# Substitutions in a minibinder against a WbqC family protein

The target is a WbqC family protein from Flavobacteriaceae.

Target sequence: MKALISLTAFPNLSHYSIYSNFNEVEIEAQGTYQKQTFRNRYDIFGPNGKLPLTIPVIYSSKNKQLYRDVKISNVEKWQSQHLKSLMTAYNSSPFFEYYIDDLMPLFNTTYNFLFEYNLICNETLNACVQIDKDLELTTQFKNQNGATFDFRNLAKLKTVIPYNFKSYTQMFCVKHGFLPNLSILDLLFNEGPNTLNYLEQQTIKTE

Starting binder sequence: MLFDDLDFSGILADPDFRAWVEGLPDSPEIQRMYEKFIERRGLVPESEEEAREILLVFLQQVWQALSPEAREQALEKARRQ

Folding the sequences together gives this model.
Amino acid sequence: MKALISLTAFPNLSHYSIYSNFNEVEIEAQGTYQKQTFRNRYDIFGPNGKLPLTIPVIYSSKNKQLYRDVKISNVEKWQSQHLKSLMTAYNSSPFFEYYIDDLMPLFNTTYNFLFEYNLICNETLNACVQIDKDLELTTQFKNQNGATFDFRNLAKLKTVIPYNFKSYTQMFCVKHGFLPNLSILDLLFNEGPNTLNYLEQQTIKTE
Amino acid sequence: MLFDDLDFSGILADPDFRAWVEGLPDSPEIQRMYEKFIERRGLVPESEEEAREILLVFLQQVWQALSPEAREQALEKARRQ
């Protein structure tokens, strides 16, 4: 069977565990944008604990838009702000130096559409994690019919996560305790070449 | 010299590190990480001996950064290669 997920910004470990545990994964490309979701937000572990980073978008709820049509607001220097936060959080982590140069185009090239940016980010991150799967996009909006495992609700900020995340060493865990289900960036910068092995150990409940 | 701070005897004597290193030729991720290591440091080895010494410095840093559980998983992967 295949899994169906929503495309999110610098996806969290729940999304990446699906990539590693299912042979076929599709990304919902035909849905409408939903604000206050992981579509334009990701969480990292900063010196003061969990730090949400938000990609600003141009969106009006008055006129529902397809996710693919939502534009990034480049009025603010959000890429510089996010990069500064990542350097503060992870510059001293064990594997930051090995991956940051591959990620730099995501922060120094202008992107106009959120979906396109997230797709490029996901492709870049899959290469870093060594996931050998192409991102397959839906061509029609899929209703849940029981033939595909539907994980699109993981894009919601407050979804109950049906995983037991094993702890791993995080830069600030002595001060703040272990923080589960952060962006894949947290795992990548702290576990490096062990990242894929960590993801493959997750047990996913299909119901 | 870049290698003055290395303890080759301690590292080379570690049988787990040696086993991991011996399995590495089939690890494309480690090769890419090495390329980033040398690029960021501007290293251009002037001899085969220097190239090997730089490689050992890199491998030591990766191995020391892995947790004990991650080292065991890396050894299992290396044995399967």
């Amino acid at each position: 069977m295949k899994a169906l997920i929503s495309l999110t910004a610098f996806p969290n470990l729940s999304h990446y565990s699906i990539y590693s545990n299912f042979n076929e994964v599709e990304i919902e490309a035909q849905g409408t944008y939903q604000k206050q979701t992981f579509r334009n937000r990701y969480d990292i572990f900063g010196p003061n604990g969990k730090l949400p980073l938000t990609i600003p978008v141009i969106y009006s709820s008055k006129n529902k838009q397809l996710y693919r049509d939502v534009k990034i607001s480049n009025v603010e220097k959000w890429q510089s702000q996010h990069l500064k936060s990542l350097m503060t959080a992870y510059n001293s982590s064990p594997f930051f130096e090995y991956y940051i140069d591959d990620l730099m185009p995501l922060f120094n090239t202008t992107y106009n559409f959120l979906f396109e940016y997230n797709l490029i980010c996901n492709e870049t991150l899959n290469a870093c994690v060594q996931i050998d799967k192409d991102l397959e996009l839906t061509t029609q909006f899929k209703n849940q019919n029981g033939a595909t495992f539907d994980f699109r609700n993981l894009a919601k900020l407050k979804t109950v996560i049906p995983y037991n995340f094993k702890s791993y060493t995080q830069m600030f865990c002595v001060k703040h305790g272990f923080l589960p289900n952060l962006s894949i960036l947290d795992l990548l910068f702290n576990e490096g070449p062990n990242t894929l092995n960590y993801l493959e150990q997750q047990t996913i409940k299909t119901e | 010299m870049l290698f003055d701070d290395l303890d080759f005897s301690g590292i080379l004597a570690d049988p787990d590190f040696r086993a991991w290193v011996e399995g590495l030729p089939d690890s494309p991720e480690i090769q890419r990480m090495y390329e980033k290591f040398i690029e960021r440091r501007g290293l251009v080895p002037e001899s085969e001996e220097e190239a090997r010494e730089i490689l050992l410095v890199f491998l030591q840093q990766v191995w020391q950064a892995l947790s004990p559980e991650a080292r065991e998983q890396a050894l299992e992967k290396a044995r399967r290669q």

Every structure and every effect on binding described here is predicted by computation rather than measured.

## Ala70→Gly

Predicted affinity rises with Ala70→Gly, in the binder's helix 5. Alanine rests against the target's Asn194, whereas glycine hardly reaches it, and binder Glu29 gains a hydrogen bond to target Gln130. Removing the methyl group may let the binder settle more comfortably. This candidate becomes the parent sequence.

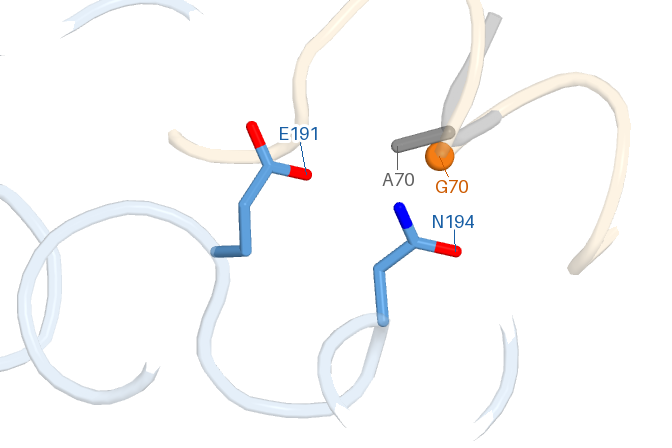
Ala70→Gly near target Glu191 and Asn194, with the old side chain gray, the new one orange and target residues blue. The close-ups each come from a single predicted structure, whose polar contacts are dashed; the text goes by what most predictions agree on, which may be fewer bonds.

## Glu29→Arg + Ala65→Ser

With Glu29→Arg in helix 3 and Ala65→Ser in helix 4, predicted affinity holds steady. Arginine gives up hydrogen bonds to the target's Tyr99 and Gln130 and forms a salt bridge with its Asp102, while binder Lys36 loses its own bridge to that aspartate. Serine, like alanine, lies against target Phe95. Gains and losses seem to cancel, and the parent stays.

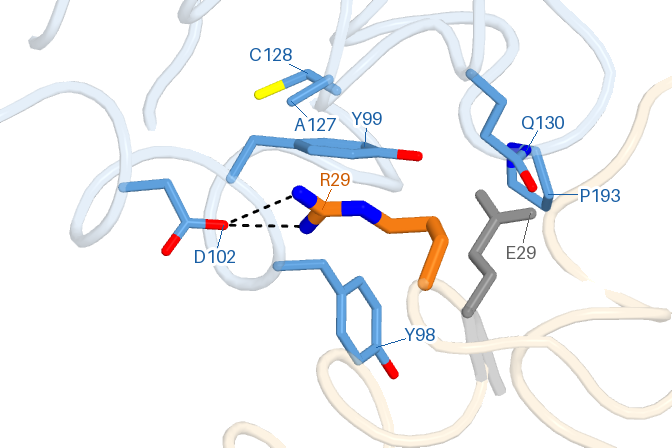
Glu29→Arg beside target Tyr99, Asp102, Cys128 and Gln130.

## Gly70→Met

Gly70→Met makes predicted affinity fall sharply. Where glycine leaves space, methionine presses against the target's Glu191, Asn194 and Tyr198, and binder Gln61 loses its hydrogen bond to target Tyr98. Since glycine also outperforms alanine, bulk here probably pushes the binder out of position despite adding contacts. Gly70 is kept.

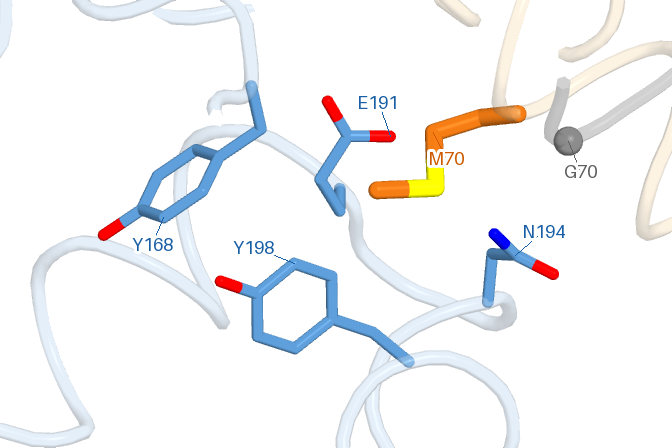
Gly70→Met among target Tyr168, Glu191, Asn194 and Tyr198.

## Gln61→Arg

Predicted affinity is essentially unchanged by Gln61→Arg, in helix 4. A hydrogen bond to the target's Tyr98 gives way to a salt bridge with its Glu97, and binder Glu29 loses its bond to target Gln130. One polar interaction apparently substitutes for another, so the parent stands.

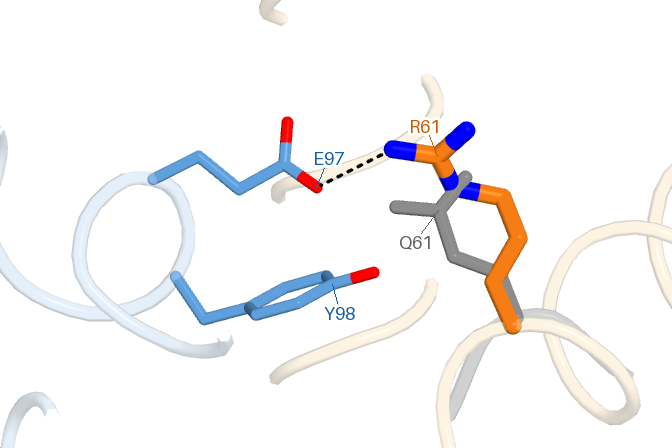
Gln61→Arg next to target Glu97 and Tyr98.

## Val62→Leu

Val62→Leu, also in helix 4, leaves predicted affinity about level. Valine only grazes the target's Phe95 and Tyr98. The longer leucine makes fuller hydrophobic contact with Phe95, but the loss of binder Gln61's hydrogen bond to target Tyr98 may offset this. Valine stays.

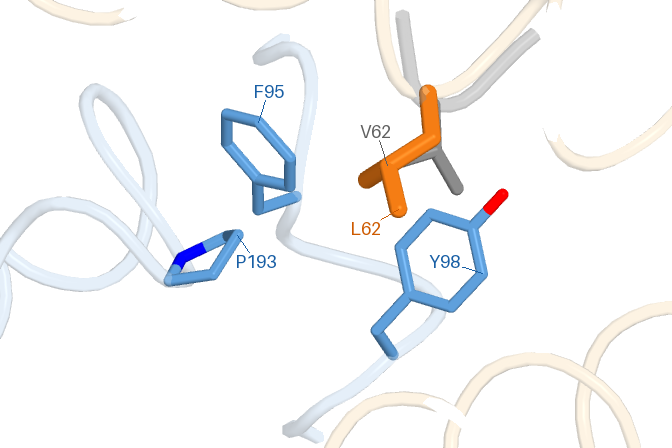
Val62→Leu facing target Phe95, Tyr98 and Pro193.

## Glu29→Gln + Ala65→Gly

For Glu29→Gln + Ala65→Gly, predicted affinity increases. Glutamine keeps the hydrogen bond to the target's Tyr99 and trades the one to Gln130 for one to the Cys128 backbone, plausibly because its amide can donate hydrogen bonds where a carboxylate cannot. Glycine withdraws from target Phe95, leaving only light contact. Either substitution could be responsible, and both enter the parent sequence.

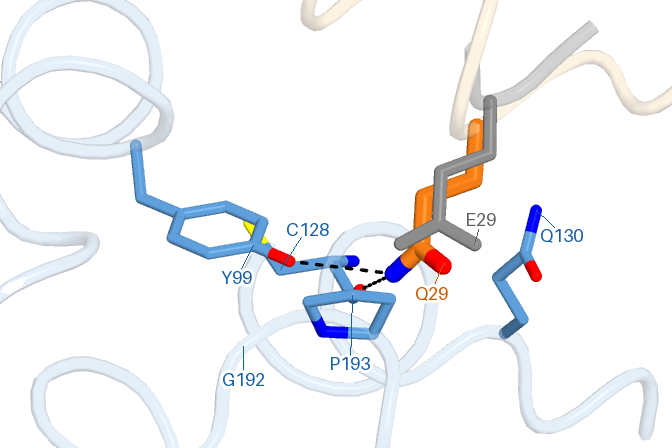
Glu29→Gln with target Tyr99, Cys128, Gln130 and Pro193.

## Phe37→Tyr

Predicted affinity scarcely moves with Phe37→Tyr, in helix 3. Both rings lie against the target's Tyr98, and the added hydroxyl finds no new partner. The shared aromatic ring seems to do the work, and the parent keeps phenylalanine.

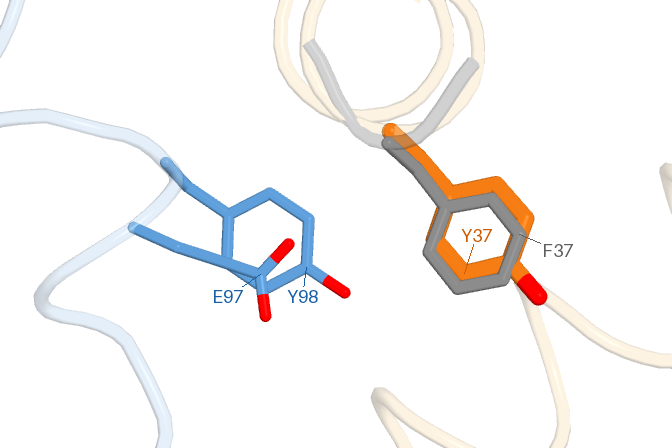
Phe37→Tyr alongside target Glu97 and Tyr98.

## Lys36→His + Gln61→Asn

The pair Lys36→His + Gln61→Asn has little effect on predicted affinity. In helix 3, histidine replaces lysine's salt bridges to the target's Asp101 and Asp102 with a hydrogen bond to Asp102. The shorter asparagine loses glutamine's hydrogen bonds to target Glu97 and Tyr98. New contacts, including a hydrogen bond from binder Lys77 to target Asn197, may compensate. Neither substitution is adopted.

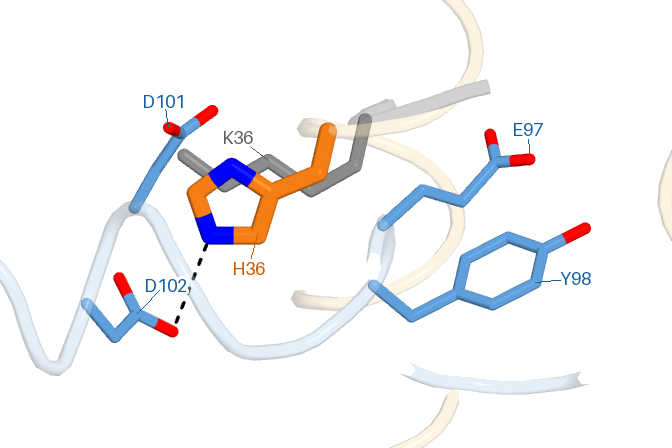
Lys36→His near target Tyr98, Asp101 and Asp102.

## Arg40→Ser

After Arg40→Ser, in helix 3, predicted affinity stays about the same. Arginine forms a salt bridge with the target's Asp101 and a hydrogen bond to its Glu97 backbone, and serine makes neither. The contacts do not explain why this costs so little. The parent retains Arg40.

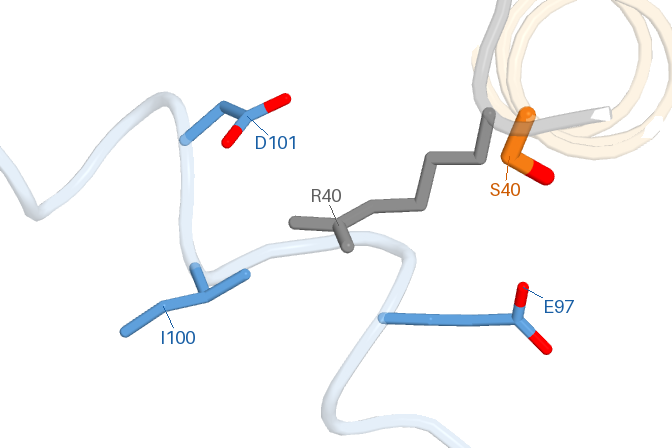
Arg40→Ser opposite target Glu97, Ile100 and Asp101.

## Gln29→Arg + Lys36→Arg

Gln29→Arg + Lys36→Arg brings no clear change in predicted affinity. Arg29 exchanges hydrogen bonds to the target's Tyr99 and Cys128 for a salt bridge with its Asp102, while Arg36 preserves lysine's bridges to target Asp101 and Asp102. This acidic patch may already have enough positive partners. The parent is unchanged.

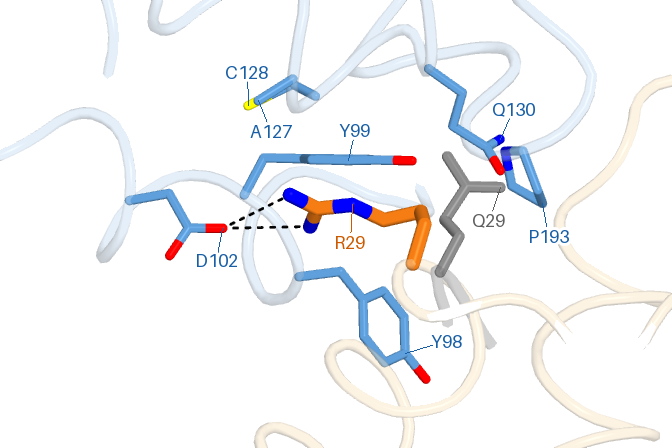
Gln29→Arg beside target Tyr99, Asp102, Cys128 and Gln130.

## Phe37→Trp + Val62→Glu

Predicted affinity decreases steeply with Phe37→Trp + Val62→Glu. The complex can no longer be modelled reliably, so the new contacts are unknown. In the parent, Phe37 meets the target's Tyr98, and Val62 skirts its Phe95, Tyr98 and Pro193. An oversized ring, a charge on this hydrophobic surface, or both could be the cause. The candidate is dropped.

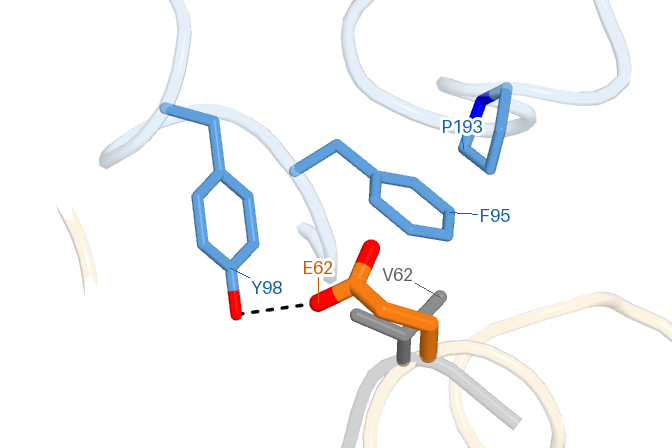
Val62→Glu with target Phe95, Tyr98 and Pro193.

## Leu66→Ala

With Leu66→Ala, in the loop between helices 4 and 5, predicted affinity falls. Leucine covers the target's Phe95, which alanine only brushes, and binder Gln73 loses its hydrogen bond to target Asn194. The aromatic ring probably needs a larger hydrophobic partner, and leucine remains.

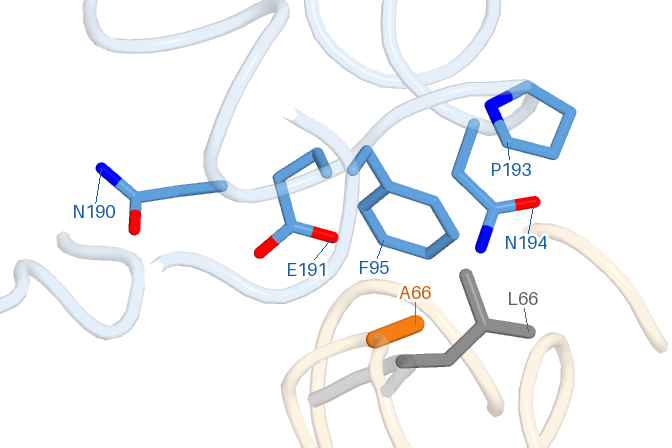
Leu66→Ala near target Phe95, Pro193 and Asn194.

## Arg40→Asp + Leu66→Glu

Arg40→Asp + Leu66→Glu produces a large decrease in predicted affinity, and the binder's placement becomes uncertain. Judging from the parent, aspartate would face the target's acidic Glu97 and Asp101, while glutamate would replace a hydrophobic contact with its Phe95. Both look unfavorable, though their effects cannot be separated. Neither is carried forward.

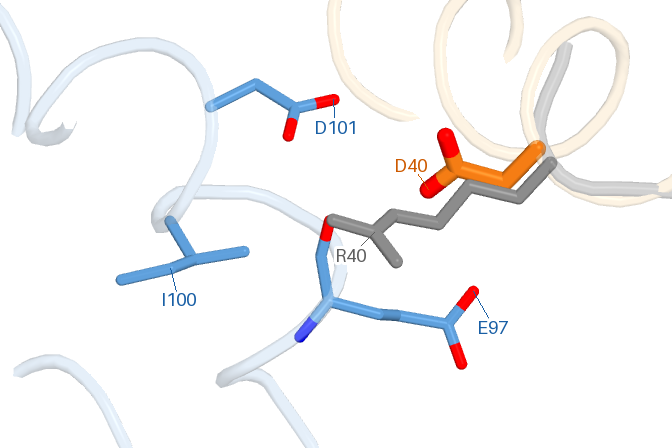
Arg40→Asp, overlaid on the parent's pose, with target Glu97, Ile100 and Asp101.

## Gln73→His

Predicted affinity increases with Gln73→His, in helix 5. Glutamine hydrogen-bonds to the target's Asn194 and Gln201, whereas histidine sets its ring against Asn197. Other polar contacts disappear too, including the bridge from binder Lys36 to target Asp101. The ring may fit this surface better, but the contacts do not readily explain the gain. His73 joins the parent sequence.

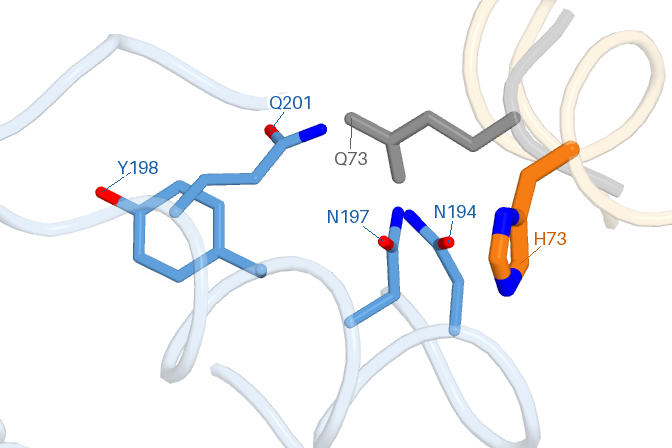
Gln73→His along target Asn194, Asn197, Tyr198 and Gln201.

## Arg41→Tyr

When Arg41→Tyr is introduced in helix 3, predicted affinity decreases. Arginine's salt bridge with the target's Glu97 is lost, tyrosine makes only glancing contact there, and binder Lys36 leaves target Tyr98. Unlike the neighboring Arg40, this arginine appears to supply a charge pairing that matters, and it is kept.

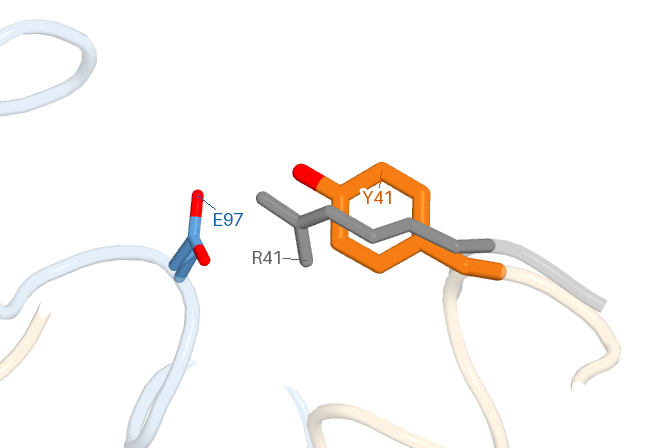
Arg41→Tyr facing target Glu97.

## Phe37→Val + Phe58→Tyr

Predicted affinity falls a long way with Phe37→Val + Phe58→Tyr, and no dependable model of the complex emerges. In the parent, both phenylalanines, from helices 3 and 4, lie against the target's Tyr98. Valine removes one ring and tyrosine adds a polar hydroxyl to the other, so either could disrupt this cluster. The parent stands.

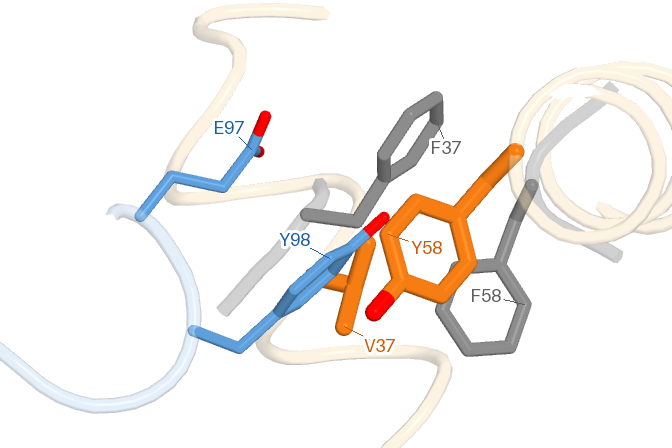
Phe37→Val + Phe58→Tyr, overlaid on the parent's pose, with target Glu97 and Tyr98.

## Gln61→Ser + Gly65→Ile

With Gln61→Ser + Gly65→Ile, predicted affinity falls. Serine is too short to keep glutamine's hydrogen bonds to the target's Glu97 and Tyr98, while isoleucine pushes against its Pro94 and Phe95. Since an earlier candidate with Asn61 loses the same bonds at little cost, crowding at position 65 is the likelier cause, though it is not tested alone. Both substitutions are discarded.

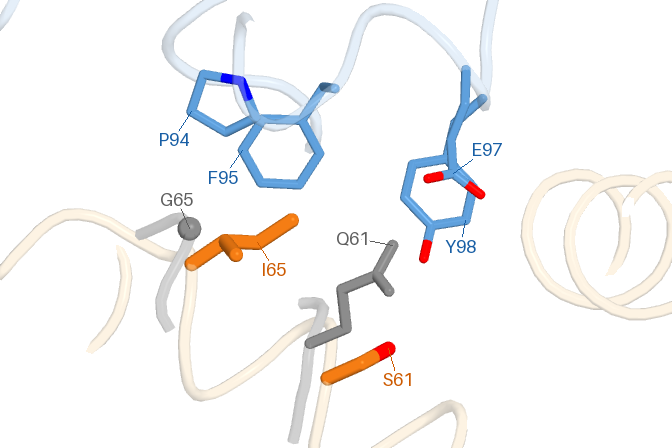
Gln61→Ser + Gly65→Ile near target Pro94, Phe95, Glu97 and Tyr98.

## The final design and what the target wants

The best design carries Glu29→Gln + Ala65→Gly + Ala70→Gly + Gln73→His. Its predicted affinity is far above that of the starting binder, and its interface is modelled with confidence.

Final binder sequence: MLFDDLDFSGILADPDFRAWVEGLPDSPQIQRMYEKFIERRGLVPESEEEAREILLVFLQQVWQGLSPEGREHALEKARRQ

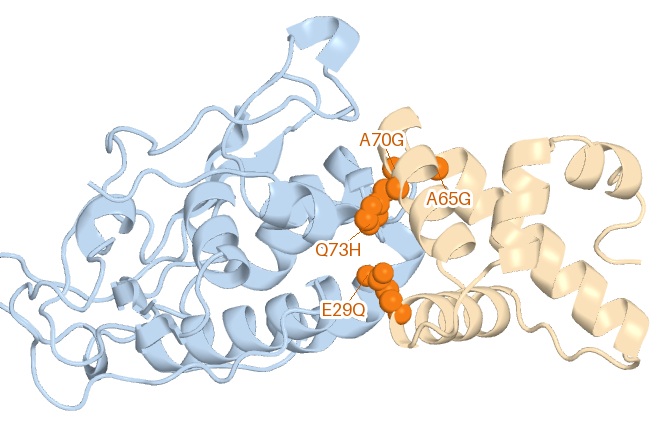
The final complex, with the target pale blue, the binder pale orange and side chains that differ from the start as orange spheres.

The predictions favor hydrophobic cover for the target's Phe95 and Tyr98. Binder Met33 touches both, Leu66 covers Phe95, and Phe37 and Phe58 meet Tyr98. Tyrosine is tolerated at position 37 and leucine at 62, but shrinking Leu66 is costly. Candidates that put glutamate at 62 or 66, or tryptophan or valine at 37, fare very poorly, although each includes a second substitution.

Against the target's acidic Glu97, Asp101 and Asp102, the modelled binder presents Arg32, Lys36, Arg40 and Arg41. Arg41 appears worth preserving, whereas Arg40 can become serine and extra arginines bring no clear gain. Adding negative charge here looks risky.

Elsewhere, the predictions favor glycine at binder position 70 and histidine at 73, near target Asn194 and Asn197. They also favor Gln29, which hydrogen-bonds to target Tyr99, in combination with Gly65. Bulky side chains are best avoided at 70 and probably at 65, where leaving room seems more valuable than adding contacts.